A nanobody against the cell division protein ZapA

The starting design was a 120-residue nanobody, modelled with all three CDR loops and part of its framework against a largely helical surface of ZapA from Rhodospirillales. Every structure and binding outcome here was computed, and none was measured.

The target sequence was: MAQVDIEVNGRAYRVFCQDGQEARLRELAGFVDAKLKQVTGGGKSGSEAQMLVLTAIVMADEMQDVMTGRGLAPLSTVNEAEVAAAVDNVALRIEEVAARLERA

The starting nanobody was: QVQLQESGGGLVQPGGSLRLSCAASGSIRSILLMGWYRQTPGNQRELVATINFLDGTWYADSLKGRFTISRENAENTVYLQMNSLKPEDTAIYYCKYYILDSSDRYRTYWGQGTQVTVSS

Structure prediction before any mutation:
């Protein structure tokens, strides 16, 4: 088990991963960071939690577009509900992390 | 439901200016993000600029400060001021809104597109 520091909007987050996954996590963090800057005016709009939530919503929307464009089954009401629930769960977890960091 | 109405496109000579607008109407609780995309034949849509609910703005590097995004909250309208237009700016321009509607559902909407043509 390895610890790696990933960076989003200039802030380091320490996460645990399997050995050998460190470079992949950094690449994913870089993707998240680029998206965050696209939707938050270069990372300067609002609180960190607001920026991460907005970023997560946009990423979920783009993921849904990819799934639809690949001809995945259009029983989309189920998939839309699952996507919406996942976005809500991510937003809640981001808010919990942000609140803990602010209290620390 | 939400409807988007785009306008302001057209034919312009190099160096000219255009102002695109996109007005949203319908059942809107809040608008989280508005953006402009453009698309040339055979290519995917390219993000051009965004403005969020806190007036944070972002622009693609290729624009070099020639475009300005702005919004009018009272009319749920986003604008793209396009200056110093070049032939490579020729594309269909689409607005996109990220909205929480009055039923508290996350929804995104695309405009129909407006053609911008830059040539002599």
């Amino acid at each position: 088990m390895a610890q790696v520091d990933i960076e989003v909007n200039g802030r380091a987050y320490r996460v645990f991963c399997q050995d050998g996954q460190e470079a992949r996590l950094r690449e994913l963090a870089g993707f998240v960071d680029a998206k965050l800057k696209q939707v938050t005016g270069g990372g300067k709009s609002g609180s960190e939690a607001q920026m991460l939530v907005l970023t997560a919503i946009v990423m979920a929307d783009e993921m849904q577009d990819v799934m639809t464009g690949r001809g995945l089954a259009p029983l989309s009401t189920v998939n839309e509900a699952e996507v919406a629930a996942a976005v809500d769960n991510v937003a809640l977890r981001i808010e919990e992390v942000a609140a803990r960091l602010e209290r620390a | 439901q939400v409807q988007l109405q785009e306008s302001g496109g057209g034919l312009v000579q190099p160096g000219g200016s255009l102002r695109l607008s996109c007005a949203a109407s319908g059942s809107i609780r809040s608008i989280l993000l508005m953006g402009w995309y453009r698309q040339t034949p055979g290519n995917q849509r390219e993000l051009v600029a965004t403005i969020n609910f806190l007036d944070g703005t972002w622009y693609a590097d290729s624009l070099k400060g020639r475009f300005t995004i702005s919004r009018e909250n009272a009319e749920n309208t986003v604008y793209l001021q396009m200056n110093s237009l070049k032939p490579e700016d020729t594309a269909i321009y689409y607005c996109k809104y990220y909205i929480l509607d009055s039923s508290d559902r996350y929804r995104t909407y695309w405009g129909q597109g407006t053609q911008v043509t830059v040539s002599s």

Numbering runs sequentially along each chain, without an antibody scheme, and residues are the binder's unless marked as the target's. In CDR1, L32 and L33 rested on target L54 and V39. In CDR2, T50 and N52 hydrogen-bonded to the backbone of target Q38 and V39, while W58 lay across target K37 and Q38. In CDR3, K96 formed salt bridges with target D61 and D65, Y98 and T108 hydrogen-bonded to target D61, and Y106 covered target I57. Each round altered the best design so far, which we'll call the working design.

In round one, Y98R+D104G+Y106F was predicted to reduce affinity sharply compared with the start. Y98 had lain against target V58 and D61, and Y106 against target I57. Arginine might seem a natural partner for an aspartate, but the variant had no reliable pose in which to check that, and it was dropped.

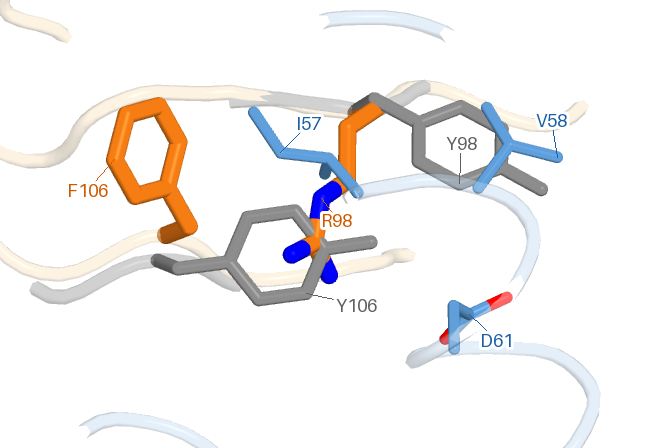
Y106F and Y98R are shown near target I57, V58 and D61, with old side chains gray, new ones orange and target residues blue. Here and below, any dashes link polar atoms that lie close in one sampled model; the discussion ignores those that don't recur across predictions.

Here was the deal with round two's F53S+G56E+K96R+Y98A: it was predicted to bind far worse. It could not be placed with confidence and was discarded. Arginine preserved the charge facing target D61 and D65, but alanine removed the ring and hydroxyl of Y98, which may have contributed.

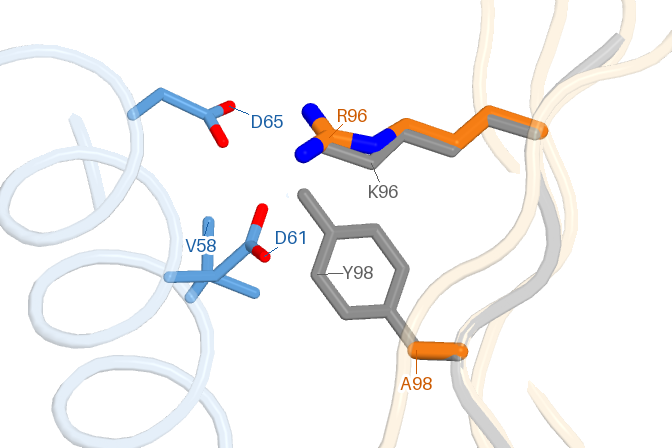
K96R and Y98A are shown with target V58, D61 and D65.

With S30K+Y98R+Y106F in round three, the modelled binder gripped the target far worse. S30 had made no lasting contact, and the other changes repeated those of round one. That cast suspicion on the shared pair without separating them, and the starting design stayed.

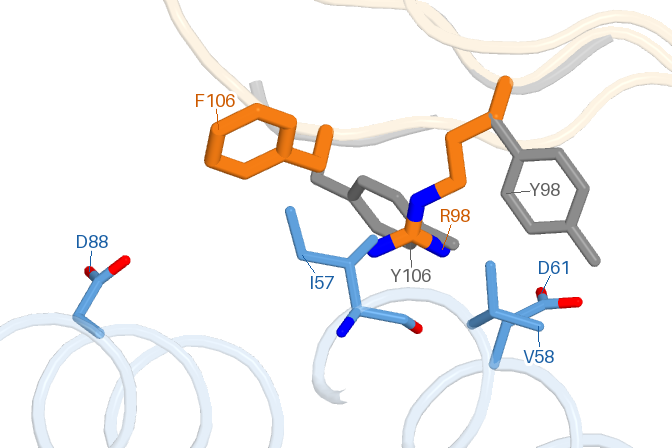
Y106F and Y98R appear beside target I57, V58, D61 and D88.

Adding L32S+L33P+T50R+F53P in round four was expected to make binding much weaker. The variant gave up the leucines on target L54 and V39 and the threonine bonded to target Q38. Prolines may also have distorted the loops. No convincing pose emerged, and nothing was kept.

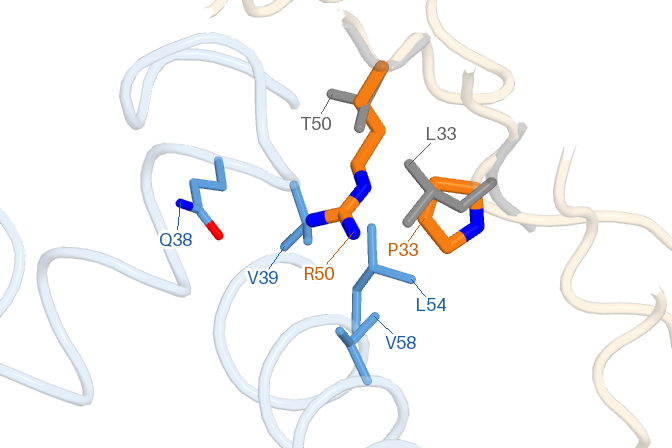
T50R and L33P are drawn with target Q38, V39, L54 and V58.

Introducing L32H+T57Y+W58N in round five greatly decreased predicted affinity. A polar ring replaced the leucine on target L54, and a small amide replaced the tryptophan spanning target K37 and Q38. Lost nonpolar surface was a plausible cause, though this rejected variant had no dependable pose.

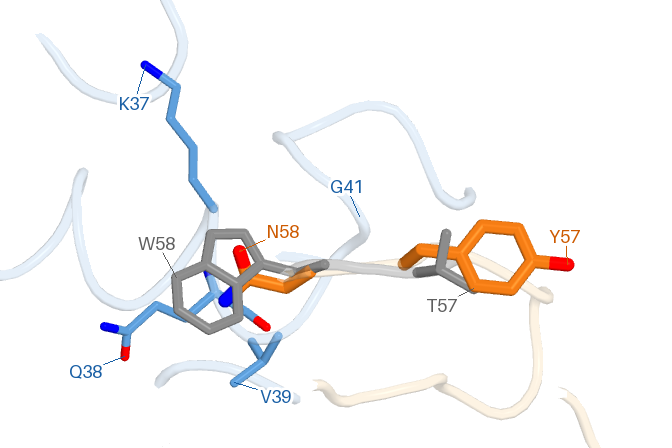
W58N and T57Y are shown near target K37, Q38, V39 and G41.

In round six, W58Y+Y106L+R107H+T108R was predicted to reduce affinity relative to the working design. It shrank the side chains covering target K37, Q38 and I57, and put a long arginine where threonine had bonded to target D61. Its placement was uncertain, and it was set aside.

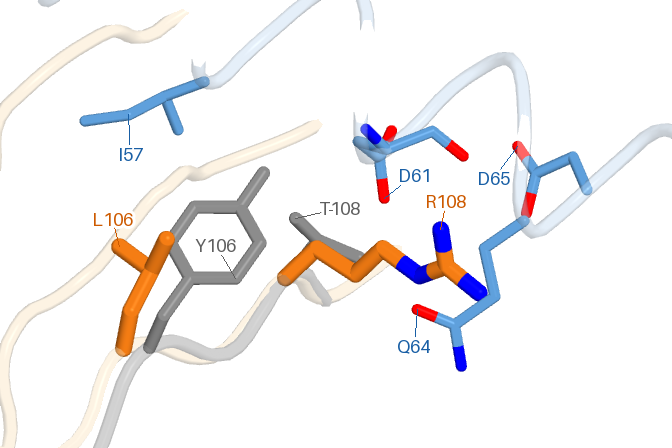
Y106L and T108R appear with target I57, D61, Q64 and D65.

As for round seven's L33A+Y106F+T108V, it bound far worse in the prediction. Alanine offered less reach toward target V39, and valine, though shaped like threonine, lacked the hydroxyl that had bonded to target D61. Either loss could have mattered, but no firm pose was found, and the variant was dropped.

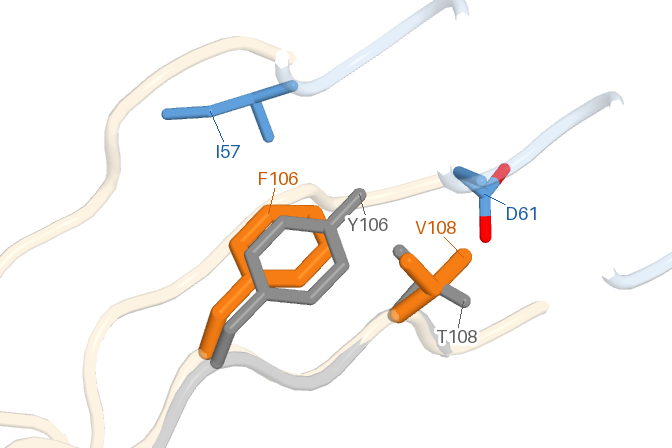
Y106F and T108V are drawn beside target I57 and D61.

With F53Y+G56A+Y106F+T108S in round eight, the binder was predicted to grip better, and it became the working design. The pose shifted. F106 still covered target I57, suggesting that the tyrosine hydroxyl was dispensable, and S108 kept the hydrogen bond to target D61. Y53 only grazed target Q50, as F53 had, while A56 added a light touch on target T40. No single change could take the credit.

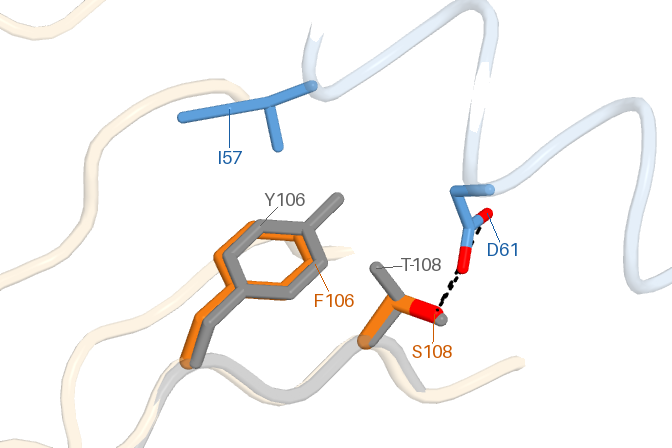
Y106F and T108S are shown with target I57 and D61.

Adding T57I+Y98R+D104G in round nine was expected to weaken binding greatly. T57 and D104 had only brushed the target, so the clearest loss was the tyrosine on target V58 and D61. Without a trustworthy pose that remained a guess, and the changes were not kept.

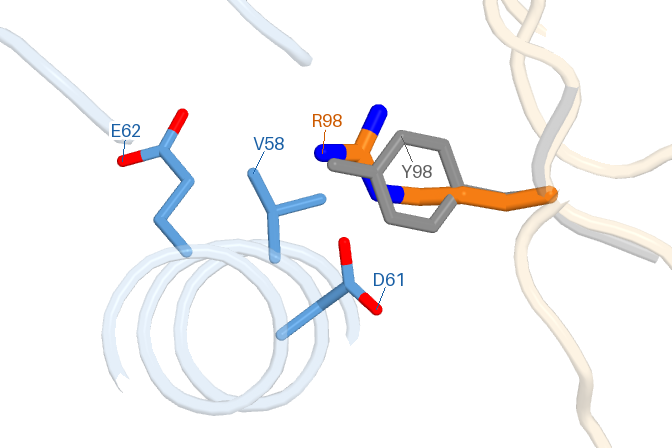
Y98R appears near target V58, D61 and E62.

Introducing L32M+A56Y+Y98K in round ten sharply decreased computed affinity. Lysine brought charge toward target D61 but removed the ring on target V58, and tyrosine may have crowded the target loop around G41 and S45. The variant found no clear placement and was discarded.

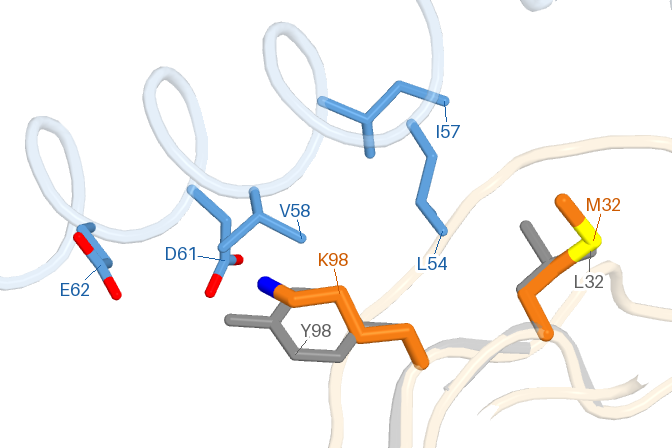
Y98K and L32M are drawn with target L54, I57, V58, D61 and E62.

In round eleven, L33V+L54Y+W58A was predicted to reduce affinity greatly, so the working design stood. Position 33 moved from target V39 to target L54, Y54 reached target G46 as well as S45, and A58 held target Q38 but lost K37. D104 also came close to target E95. Lost packing and repulsion between those acids may have outweighed the added contact.

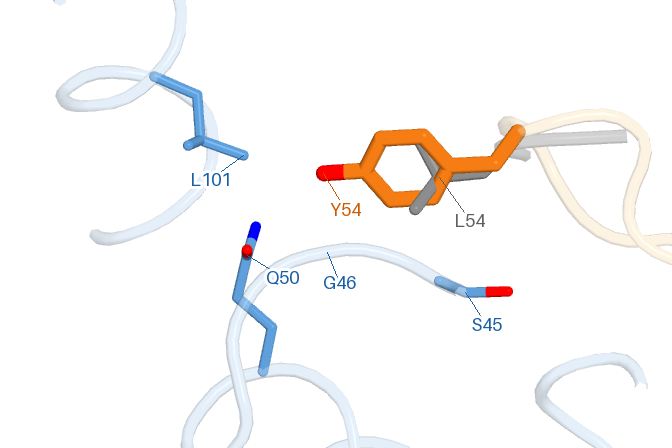
L54Y is shown with target S45, G46, Q50 and L101.

The story with round twelve's L54Y+Y98K+D104Q was much poorer predicted binding. It replaced the leucine on target S45 and the tyrosine on target V58 and D61. Both changes had appeared in earlier losses, but neither was isolated, and this variant, lacking a reliable pose, was also dropped.

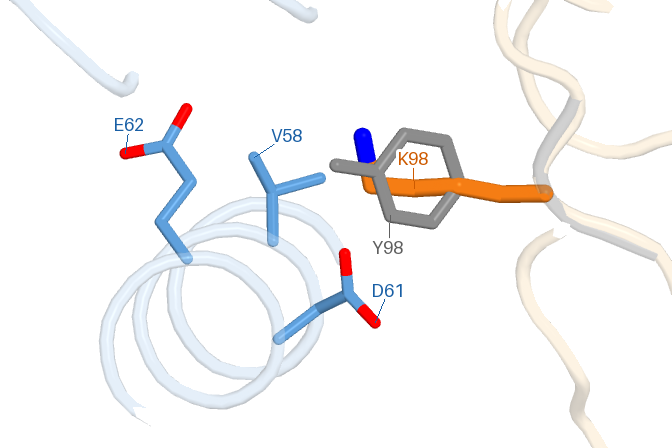
Y98K appears beside target V58, D61 and E62.

With Y98R+S103G+D104G in round thirteen, the modelled binder gripped better and became the working design. R98 kept the packing on target V58 and formed salt bridges with target D61 and E62, a good match for a long side chain with a charged tip. The glycines made no steady contact. Round nine had differed only in carrying T57I instead of S103G, so arginine's value apparently depended on context, perhaps on a more flexible CDR3.

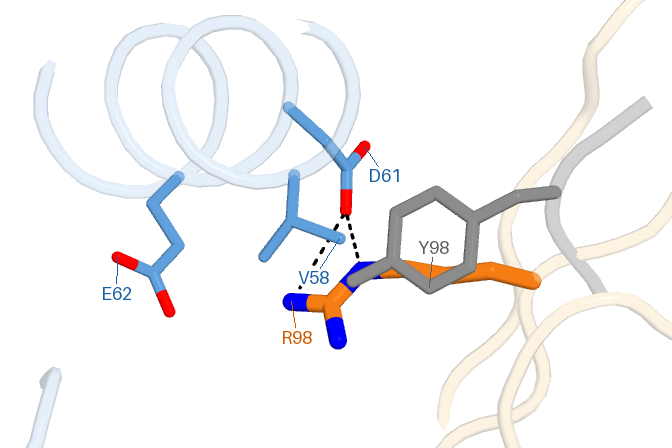
Y98R is drawn with target V58, D61 and E62.

Adding Y53S+W58G+S108H in round fourteen was expected to make binding far weaker. Glycine left no side chain to cover target K37 and Q38, and histidine replaced the small hydroxyl partner of target D61. Either might explain the absence of a settled pose, and the set was rejected.

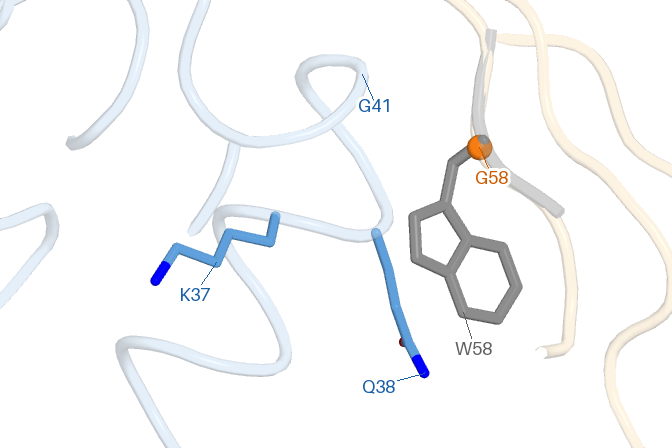
W58G is shown near target K37, Q38 and G41.

Introducing L54Y+A56F+F106H in round fifteen greatly lowered predicted affinity. Bulky rings beside target S45 may have crowded that loop, while histidine offered target I57 a more polar face than phenylalanine had. The pose was unresolved, and the working design stayed.

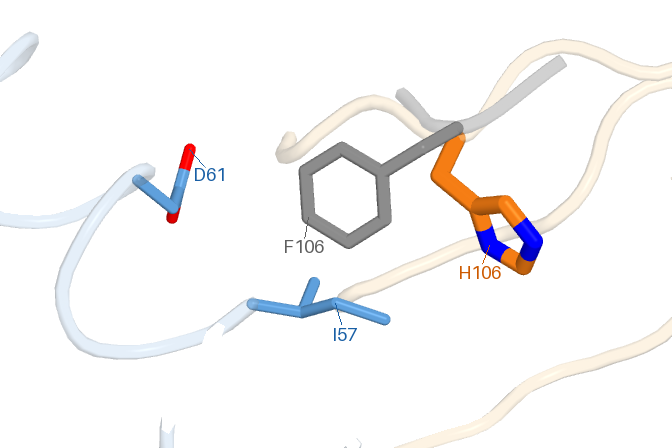
F106H appears with target I57 and D61.

In round sixteen, L32Y+L33F+R98A was predicted to reduce affinity steeply and was not kept. Y32 rested on target L54, F33 traded target V39 for V58, and F106 reached target A91. A98, however, lost the packing on target V58 and the salt bridges to target D61 and E62, and the new aromatic contacts apparently could not compensate.

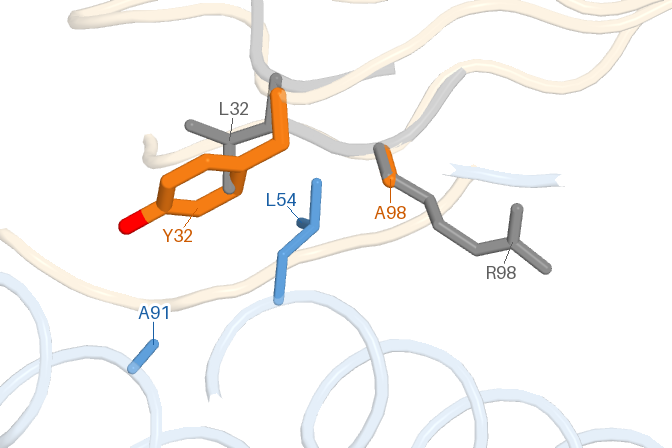
L32Y and R98A are drawn with target L54 and A91.

Here was the deal with round seventeen's M34V+T57I+S102T: it was predicted to bind better, and all three changes were carried forward. I57 only skimmed target G41, as threonine had, and positions 34 and 102 had no stable target contact before or after. The contacts did not explain this gain.

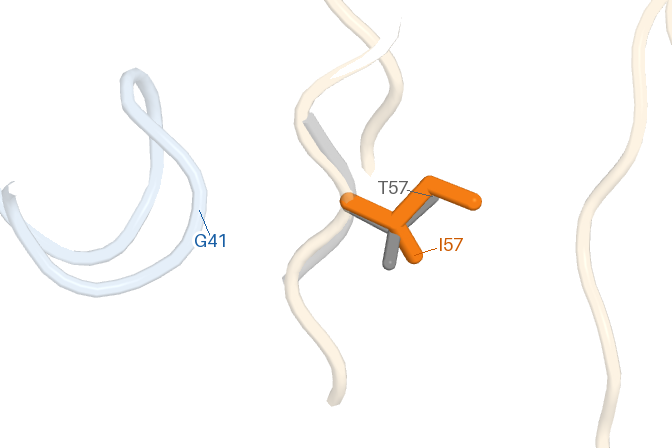
T57I is shown beside target G41.

With L33Y+A56S+L100F+F106T in round eighteen, the binder's computed grip was far worse. Tyrosine may have been too large for leucine's place on target V39, and threonine removed the ring lying on target I57 and D61. No credible pose was found, and the variant was dropped.

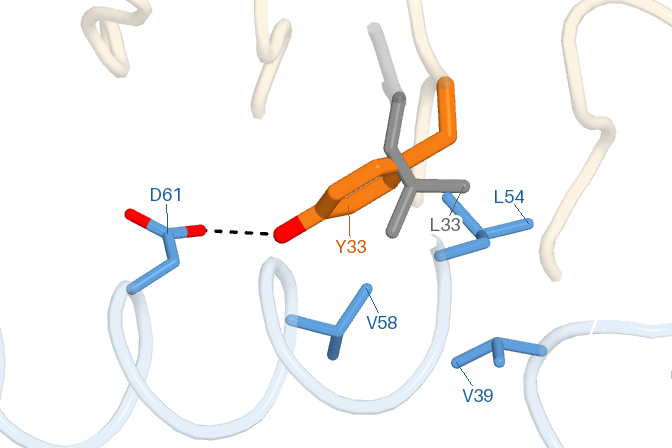
L33Y appears with target V39, L54, V58 and D61.

The best design overall came from round seventeen: QVQLQESGGGLVQPGGSLRLSCAASGSIRSILLVGWYRQTPGNQRELVATINYLDAIWYADSLKGRFTISRENAENTVYLQMNSLKPEDTAIYYCKYRILDTGGRFRSYWGQGTQVTVSS

It carried M34V+F53Y+G56A+T57I+Y98R+S102T+S103G+D104G+Y106F+T108S and was predicted to bind far better than the start, with moderate confidence in the interface. Its framework also took part: Q44 and R45 lay against target A73 and G71, and W110 rested on target R70 while hydrogen-bonding to target D65.

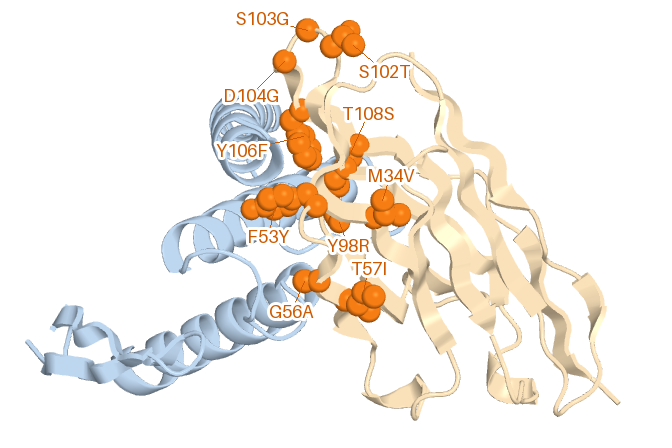
The final complex shows the target in pale blue and the binder in pale orange, with side chains that differ from the start as orange spheres.

So what did ZapA want from a binder? The predictions favored positive charge facing target D61, E62 and D65, supplied by K96 and R98, although that arginine was retained only alongside glycines at both 103 and 104. They favored a nonpolar aromatic ring at 106 over target I57 and a small hydroxyl side chain at 108 for target D61. Around target K37 to V39, they favored leucine at 33 and tryptophan at 58, with L47 packing nearby and T50 and N52 bonding to the backbone.

The changes to avoid, on these predictions, were replacing L33 or W58, putting alanine or lysine at 98, removing the hydroxyl at 108, and adding large rings at 54 or 56. Each was tried only in combination, so none was shown to be harmful alone.